# Substitutions in a minibinder against an Algihabitans hydrolase

The target was a beta-lactamase hydrolase domain-containing protein from Algihabitans.

Target sequence: MNDRPSSPSESSPRTAWLRRLGGWTVARLSNLHWVDERLARSAQLYGRHTALILELYGFRTVINLRGENPEAGWYSAEAEACRALGVVFLDVPINSRRIPRRAELQALLQAFDALEAPALIKCAGGADRTGLACFLYLIDREGPERFAAAQRHLTAWPYLHIPKLQQRWLRLFLVYWQSHRGPEMPLRRWLDEIYDPQDFADWLNAQGKRGTYRNV

Starting minibinder: MTIDELIEEAKKKLEKAKKGEIIEIIDVKNGQIIAIGGLEADDDPEDPPDWEKLKLRLKITTKDVEKEFYEN

Backbone model:
């Protein structure tokens, strides 16, 4: 005896196709890409799309590179979606126009330690701050020999990293690190013992590249 | 609706929006809403809307959706 009638619209192949279409479209428009099996990267999600994407991909962590901003609707909605779904929500502010402080980069690496996979890391456009963070994630996880692969996370294709004038320091940071690390020095040790934002700014300025950042 | 028309509609909505209001950018294909992104009125002044990058994301998304869902 069949005690429960099924609704054609609820179980139809077209309804399933429409749900995949909608979720997939939101992900693509949000510049969502997988970095590896543990981490995806994206732009800011808005409104009901945050919960949709968190549920669709089963994200257990969100790393918010825009930082805390309780007066902004995107922040309140993102934080509430994470709370409601039991998603770990980590505010790790990075400014795409300022030379990053040592403590900001250390906090980012600590967020990678606290990450419950799968995780989503995002900023506004998912291209600039997120691209730098994904580079650092891969170098930290896989070592400096992965430079070429990690560097691709700050490229126009597929990630849409198309820096404004005062964002051009982002790619130059990768070159700076690559040329100033010691042999076999782990990224974390370099950040703890070597990196000084003013030294990077001075290196840029000496090459006539003061225009690639706003401030230190 | 063309991508340029979607962007112009979003700009008009943003001009009229109250602080914190989410502006959905919605495209419809074959009687289905396939859109979206969002913007927030009065978002972070250090991250203002990048309309050219959003237009590019819409173009890429439309092409990828057609390839994945309509050209099989």
């Amino acid at each position: 005896m069949n005690d429960r009638p099924s609704s054609p619209s609820e179980s139809s192949p077209r309804t399933a196709w429409l749900r995949r279409l909608g979720g997939w479209t939101v992900a693509r428009l949000s510049n969502l890409h997988w970095v590896d099996e543990r981490l995806a990267r994206s732009a800011q999600l808005y409104g009901r799309h945050t919960a949709l994407i968190l549920e669709l991909y089963g994200f257990r962590t969100v790393i918010n590179l825009r930082g805390e901003n309780p007066e902004a609707g995107w922040y309140s909605a993102e934080a509430e979606a994470c709370r409601a779904l039991g998603v770990v929500f980590l505010d790790v502010p990075i400014n795409s126009r300022r030379i990053p402080r040592r403590a900001e980069l250390q906090a980012l690496l600590q967020a990678f330690d606290a990450l419950e996979a799968p995780a989503l890391i995002k900023c506004a456009g998912g291209a600039d701050r997120t691209g730098l963070a994904c580079f650092l994630y891969l170098i930290d996880r896989e070592g400096p020999e992965r430079f070429a692969a990690a560097q691709r996370h700050l490229t126009a294709w597929p990630y849409l990293h198309i820096p404004k004038l005062q964002q051009r320091w982002l790619r130059l940071f990768l070159v700076y690190w690559q040329s100033h690390r010691g042999p076999e020095m782990p990224l974390r040790r370099w950040l703890d013992e070597i990196y000084d934002p003013q030294d990077f700014a001075d290196w840029l300025n000496a090459q006539g590249k003061r225009g690639t950042y706003r401030n230190v | 609706m063309t991508i340029d028309e979607l962007i112009e509609e979003a700009k008009k909505k943003l001009e009229k929006a109250k602080k914190g209001e989410i502006i959905e950018i919605i495209d419809v294909k074959n009687g289905q809403i396939i859109a979206i992104g969002g913007l927030e009125a009065d978002d972070d002044p250090e991250d203002p809307p990048d309309w050219e990058k959003l237009k590019l994301r819409l173009k890429i998304t439309t092409k990828d959706v057609e390839k994945e869902f309509y050209e099989n």

All structures and outcomes were computed rather than measured, each effect reflecting how a predictive model judged the interface.

## 1. R57V

R57V underperformed the starting design, the first template, in silico. In the binder's second helix, R57 had hydrogen-bonded to the backbone of target L29 and lain against L29 and L160. Valine kept only the nonpolar L29 contact, and binder T61 also lost its backbone bond to L29. The position probably needed arginine's reach and polar tip.

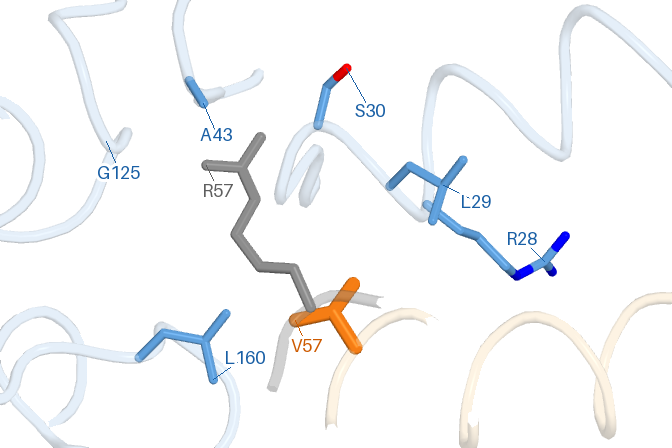
R57V near target L29 and L160, with the old side chain gray, the new one orange and target residues blue. Throughout, dashed lines are the polar contacts of just the one model drawn; the text follows the consensus of the predictions, so the two can differ.

## 2. I34S

With I34S, the model made binding less likely. In the second strand, I34 had grazed target L21 and T25; serine made no lasting contact. Binder F69 and Y70 also lost touch with target R20 and W17, respectively, so the isoleucine may have helped position its surroundings.

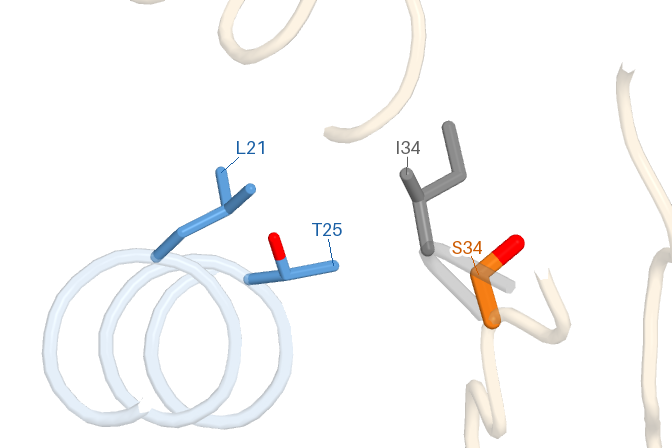
I34S beside target L21 and T25.

## 3. K55G, R57K and T61A

Together, K55G, R57K and T61A underperformed badly in silico, leaving no reliable binding arrangement. K55 had no stable partner, but R57 and T61 had both bonded to the backbone of target L29. Alanine lacks threonine's hydroxyl and glycine tends to weaken helices, though no substitution could be blamed individually.

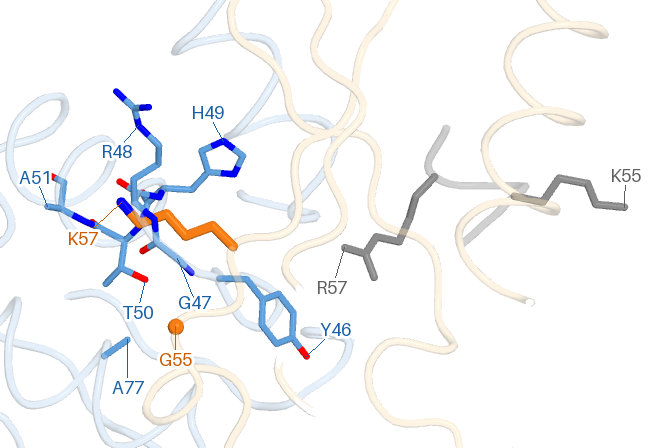
R57K and K55G overlaid on the template's pose, with target Y46, R48 and H49.

## 4. D47E, D50Q and L58S

The variant carrying D47E, D50Q and L58S was far less likely to bind, by the model, and could not be placed confidently. In the binder's loop, D47 had formed salt bridges with target R66 and R129, and D50 with K164; helical L58 had rested against target L29. Lengthening an acid, removing a charge or losing nonpolar surface could each have contributed.

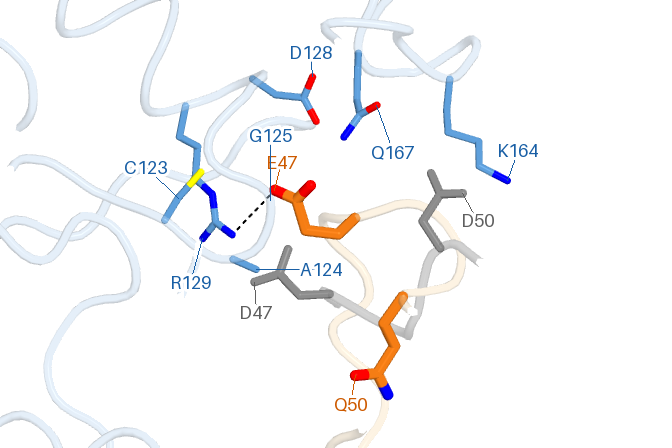
D47E and D50Q near target A124, R129 and K164.

## 5. L58H

L58H alone fell far below the template in silico. Its placement was too uncertain for new contacts to be read. Leucine had met target L29 in a hydrophobic pairing, which histidine's flat, polar ring probably suited poorly.

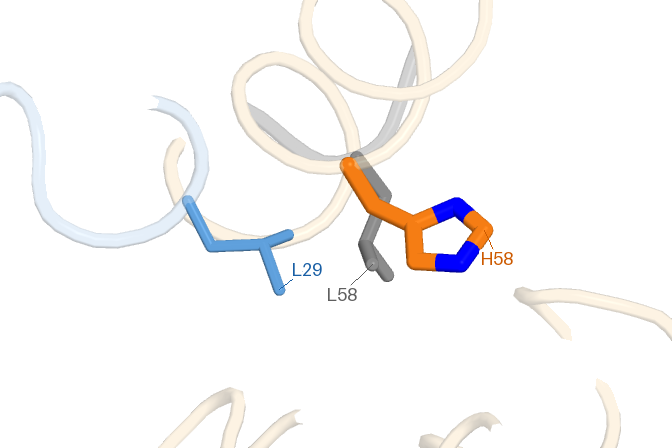
L58H beside target L29.

## 6. I22V, P45E and P49I

Combining I22V, P45E and P49I outperformed the template in silico, and all were carried forward. In the first strand, V22 preserved the contact with target Y46, while loop positions 45 and 49 had no stable partner before or after. Binder D47 gained packing against target R66, and binder K53 bonded to the backbone of target L160. Removing the prolines may have let the loop settle, but their contribution was not isolated.

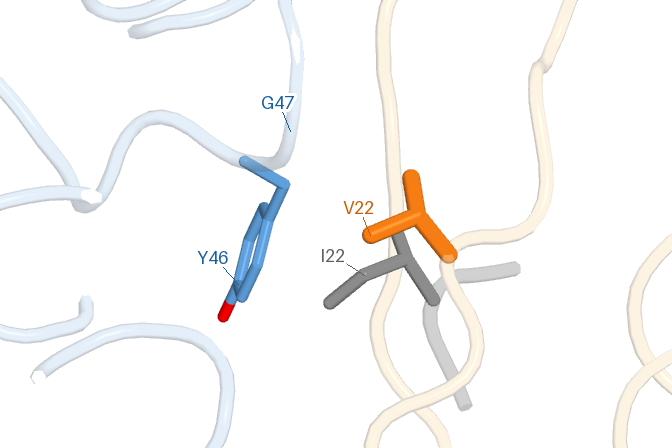
I22V beside target Y46 and G47.

## 7. E24D, E46D and L58I

E24D, E46D and L58I made binding much less likely, by the model, with no dependable pose. Binder E24 had paired with target R48, binder E46 with R97 and R214, and binder L58 had touched L29. Each substitution preserved chemical class, suggesting that length or branching mattered at one or more of these positions.

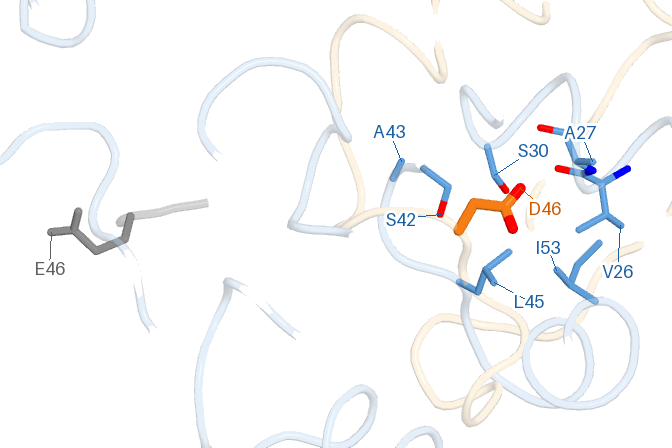
E46D overlaid on the template's pose, with target V26, S30 and A43.

## 8. P48E

P48E underperformed in silico. Neither side chain at this loop position engaged the target steadily, but the neighbors traded partners: binder E45 gained salt bridges to target R97 and R214, while binder E46 lost its R214 bridge and its backbone bond to R97. Binder E40 also left target Y46. This proline may have maintained a useful loop shape.

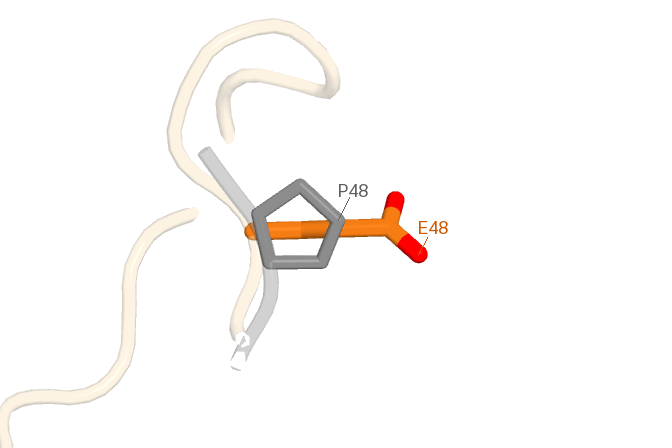
P48E, with no target residue close enough to be drawn.

## 9. D27F

D27F outperformed the template by a wide margin in silico and was kept. Neither residue at this first-strand position made lasting target contact. Elsewhere, binder D43 gained a hydrogen bond to target W74, binder D44 a salt bridge to R66, and binder Y70 contact with L21. Phenylalanine may have steadied the binder's fold, but the contacts did not establish why the gain was so large.

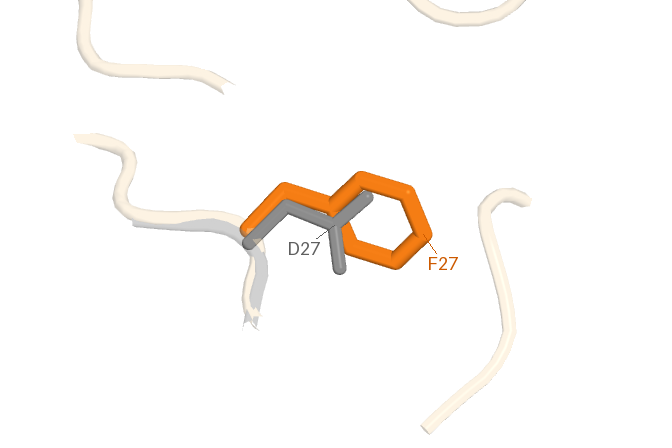
D27F, with no target residue near enough to show.

## 10. I34T, L39D and E40I

With I34T, L39D and E40I in the second strand, predicted binding became far less likely and the pose uncertain. I34 and L39 had only brushed target T25 and Y46, respectively. E40 had lain against target Y46, G73 and W74 and bonded to the backbone of the latter two. Isoleucine has no side-chain acceptor, making it a plausible but unproven cause.

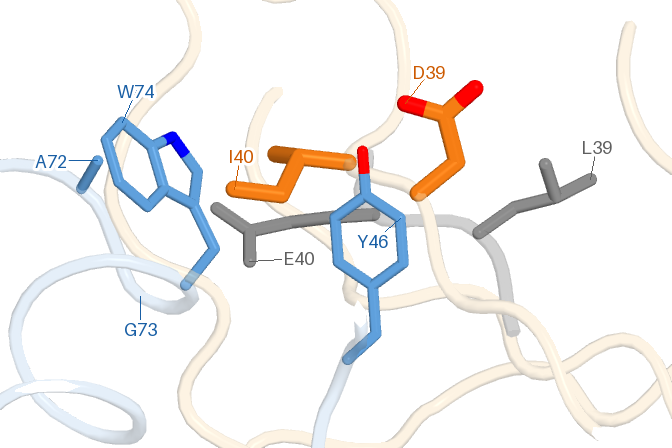
E40I and L39D overlaid on the template's pose, near target Y46, G73 and W74.

## 11. I36M, D44E and E46G

The I36M, D44E and E46G variant underperformed heavily in silico. M36 only skimmed target V26, L29 and H49, where isoleucine had sat against V26. E44 kept the bridge to target R66 and added R129, but glycine gave up binder E46's bonds to target N95, R97 and R214. Binder E40 also shifted from the G73 and W74 backbone toward R66. The new salt bridges apparently could not offset the losses.

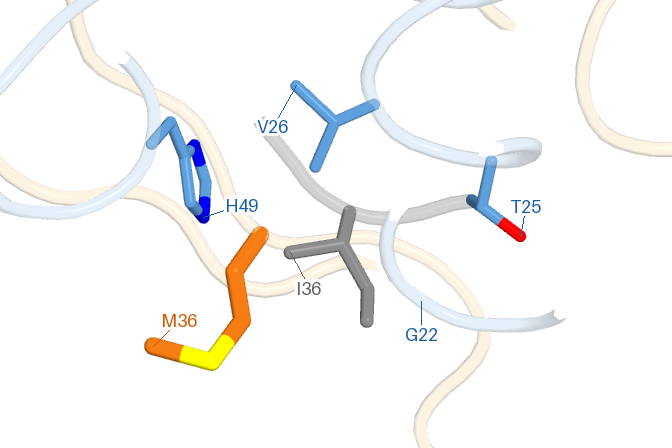
I36M among target T25, V26 and H49.

## 12. E40V, R57Y and T61Y

By the model, E40V, R57Y and T61Y left the binder much less likely to bind, and it found no trustworthy position. All the replaced residues had hydrogen-bonded to target backbone, E40 at G73 and W74, the others at L29. Valine's side chain cannot do this, and the tyrosines may have crowded the helix face; the effects were inseparable.

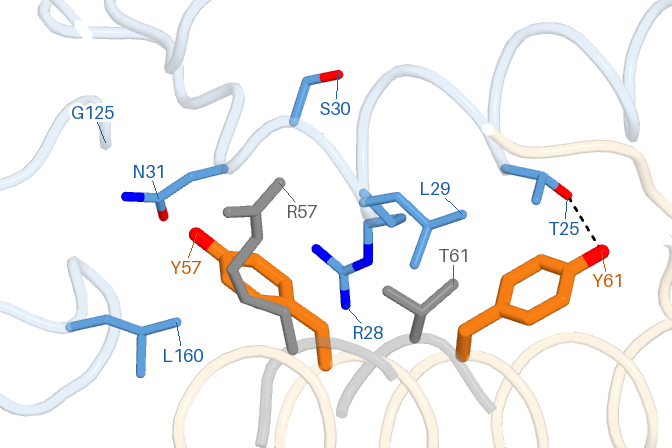
R57Y and T61Y near target R28, L29 and L160.

## 13. A35V

A35V performed about level with the template in silico and was not kept. In the second strand, valine firmed up alanine's glancing contact with target L29, and binder I34 and I36 gained backbone bonds to target T25. Binder Y70 lost target L21, however, so the changes may have cancelled.

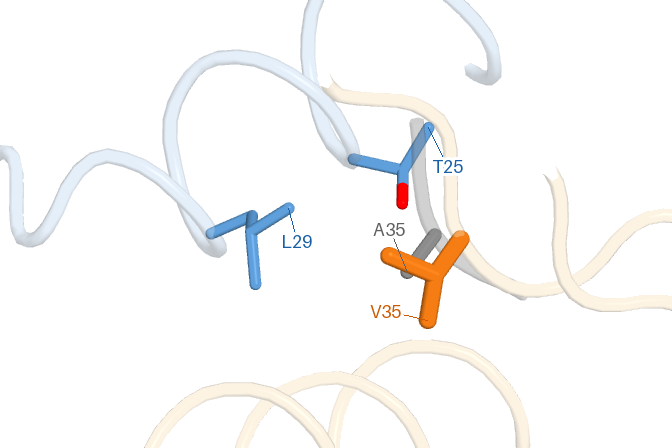
A35V beside target T25 and L29.

## 14. E24L, E46I and D64N

E24L, E46I and D64N together underperformed sharply in silico, yielding no credible pose. Each removed an acid paired with a target arginine: R48, R214 and R28, respectively. Lost charge complementarity was a likely explanation, though the individual costs remained unknown.

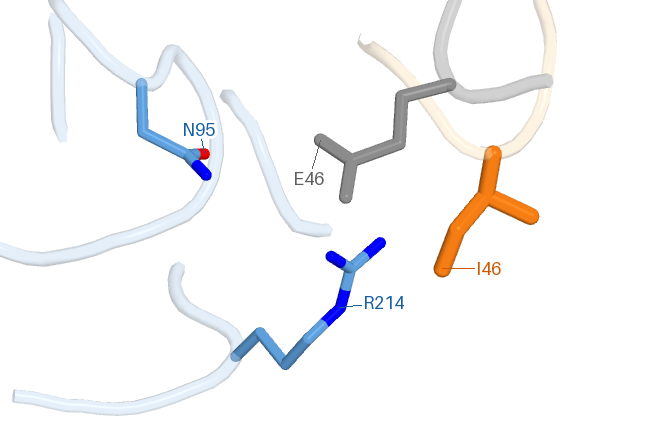
E46I near target N95 and R214.

## 15. D47N

D47N made the binder less likely to bind, by the model. The loop aspartate had touched target A124 and formed a salt bridge with R129; asparagine instead hydrogen-bonded to target R97. Since the side chains are similar in size, the negative charge probably mattered.

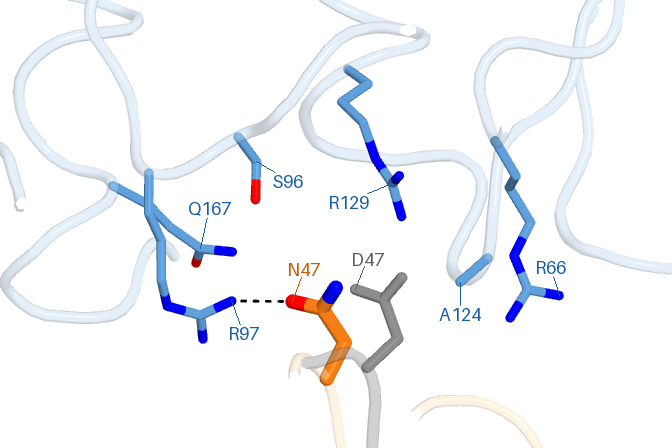
D47N near target R97, A124 and R129.

## What the predictions favored

The best design carried I22V, D27F, P45E and P49I. It far outperformed the start in silico, with a confidently predicted interface.

Final sequence: MTIDELIEEAKKKLEKAKKGEVIEIIFVKNGQIIAIGGLEADDDEEDPIDWEKLKLRLKITTKDVEKEFYEN

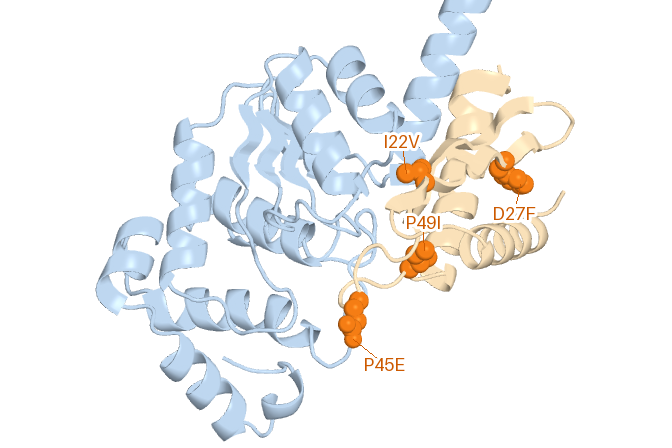
The final complex, with the target pale blue, the binder pale orange and side chains differing from the start as orange spheres.

The predictions favored an acidic loop facing the target's basic residues: binder D43 and D44 at R66, E46 at R214, D47 at R129 and D50 at K164. Outside the loop, binder E24 paired with target R48, and E40 bonded to the target backbone at G73 and W74. Among these acids, only D47 was tested alone.

On the helix, the model preferred long, hydrogen-bonding R57 and nonpolar L58 against target L29, accompanied by T61. Binder L56 and I60 covered target L160, while V65, F69 and Y70 met the hydrophobic patch around target W17, L21 and W24, although these were never varied.

Away from close contact, the predictions favored phenylalanine at binder position 27 and retaining I34 and P48. They argued against neutralizing interface acids, putting a short nonpolar residue at 57 or placing a polar one at 58.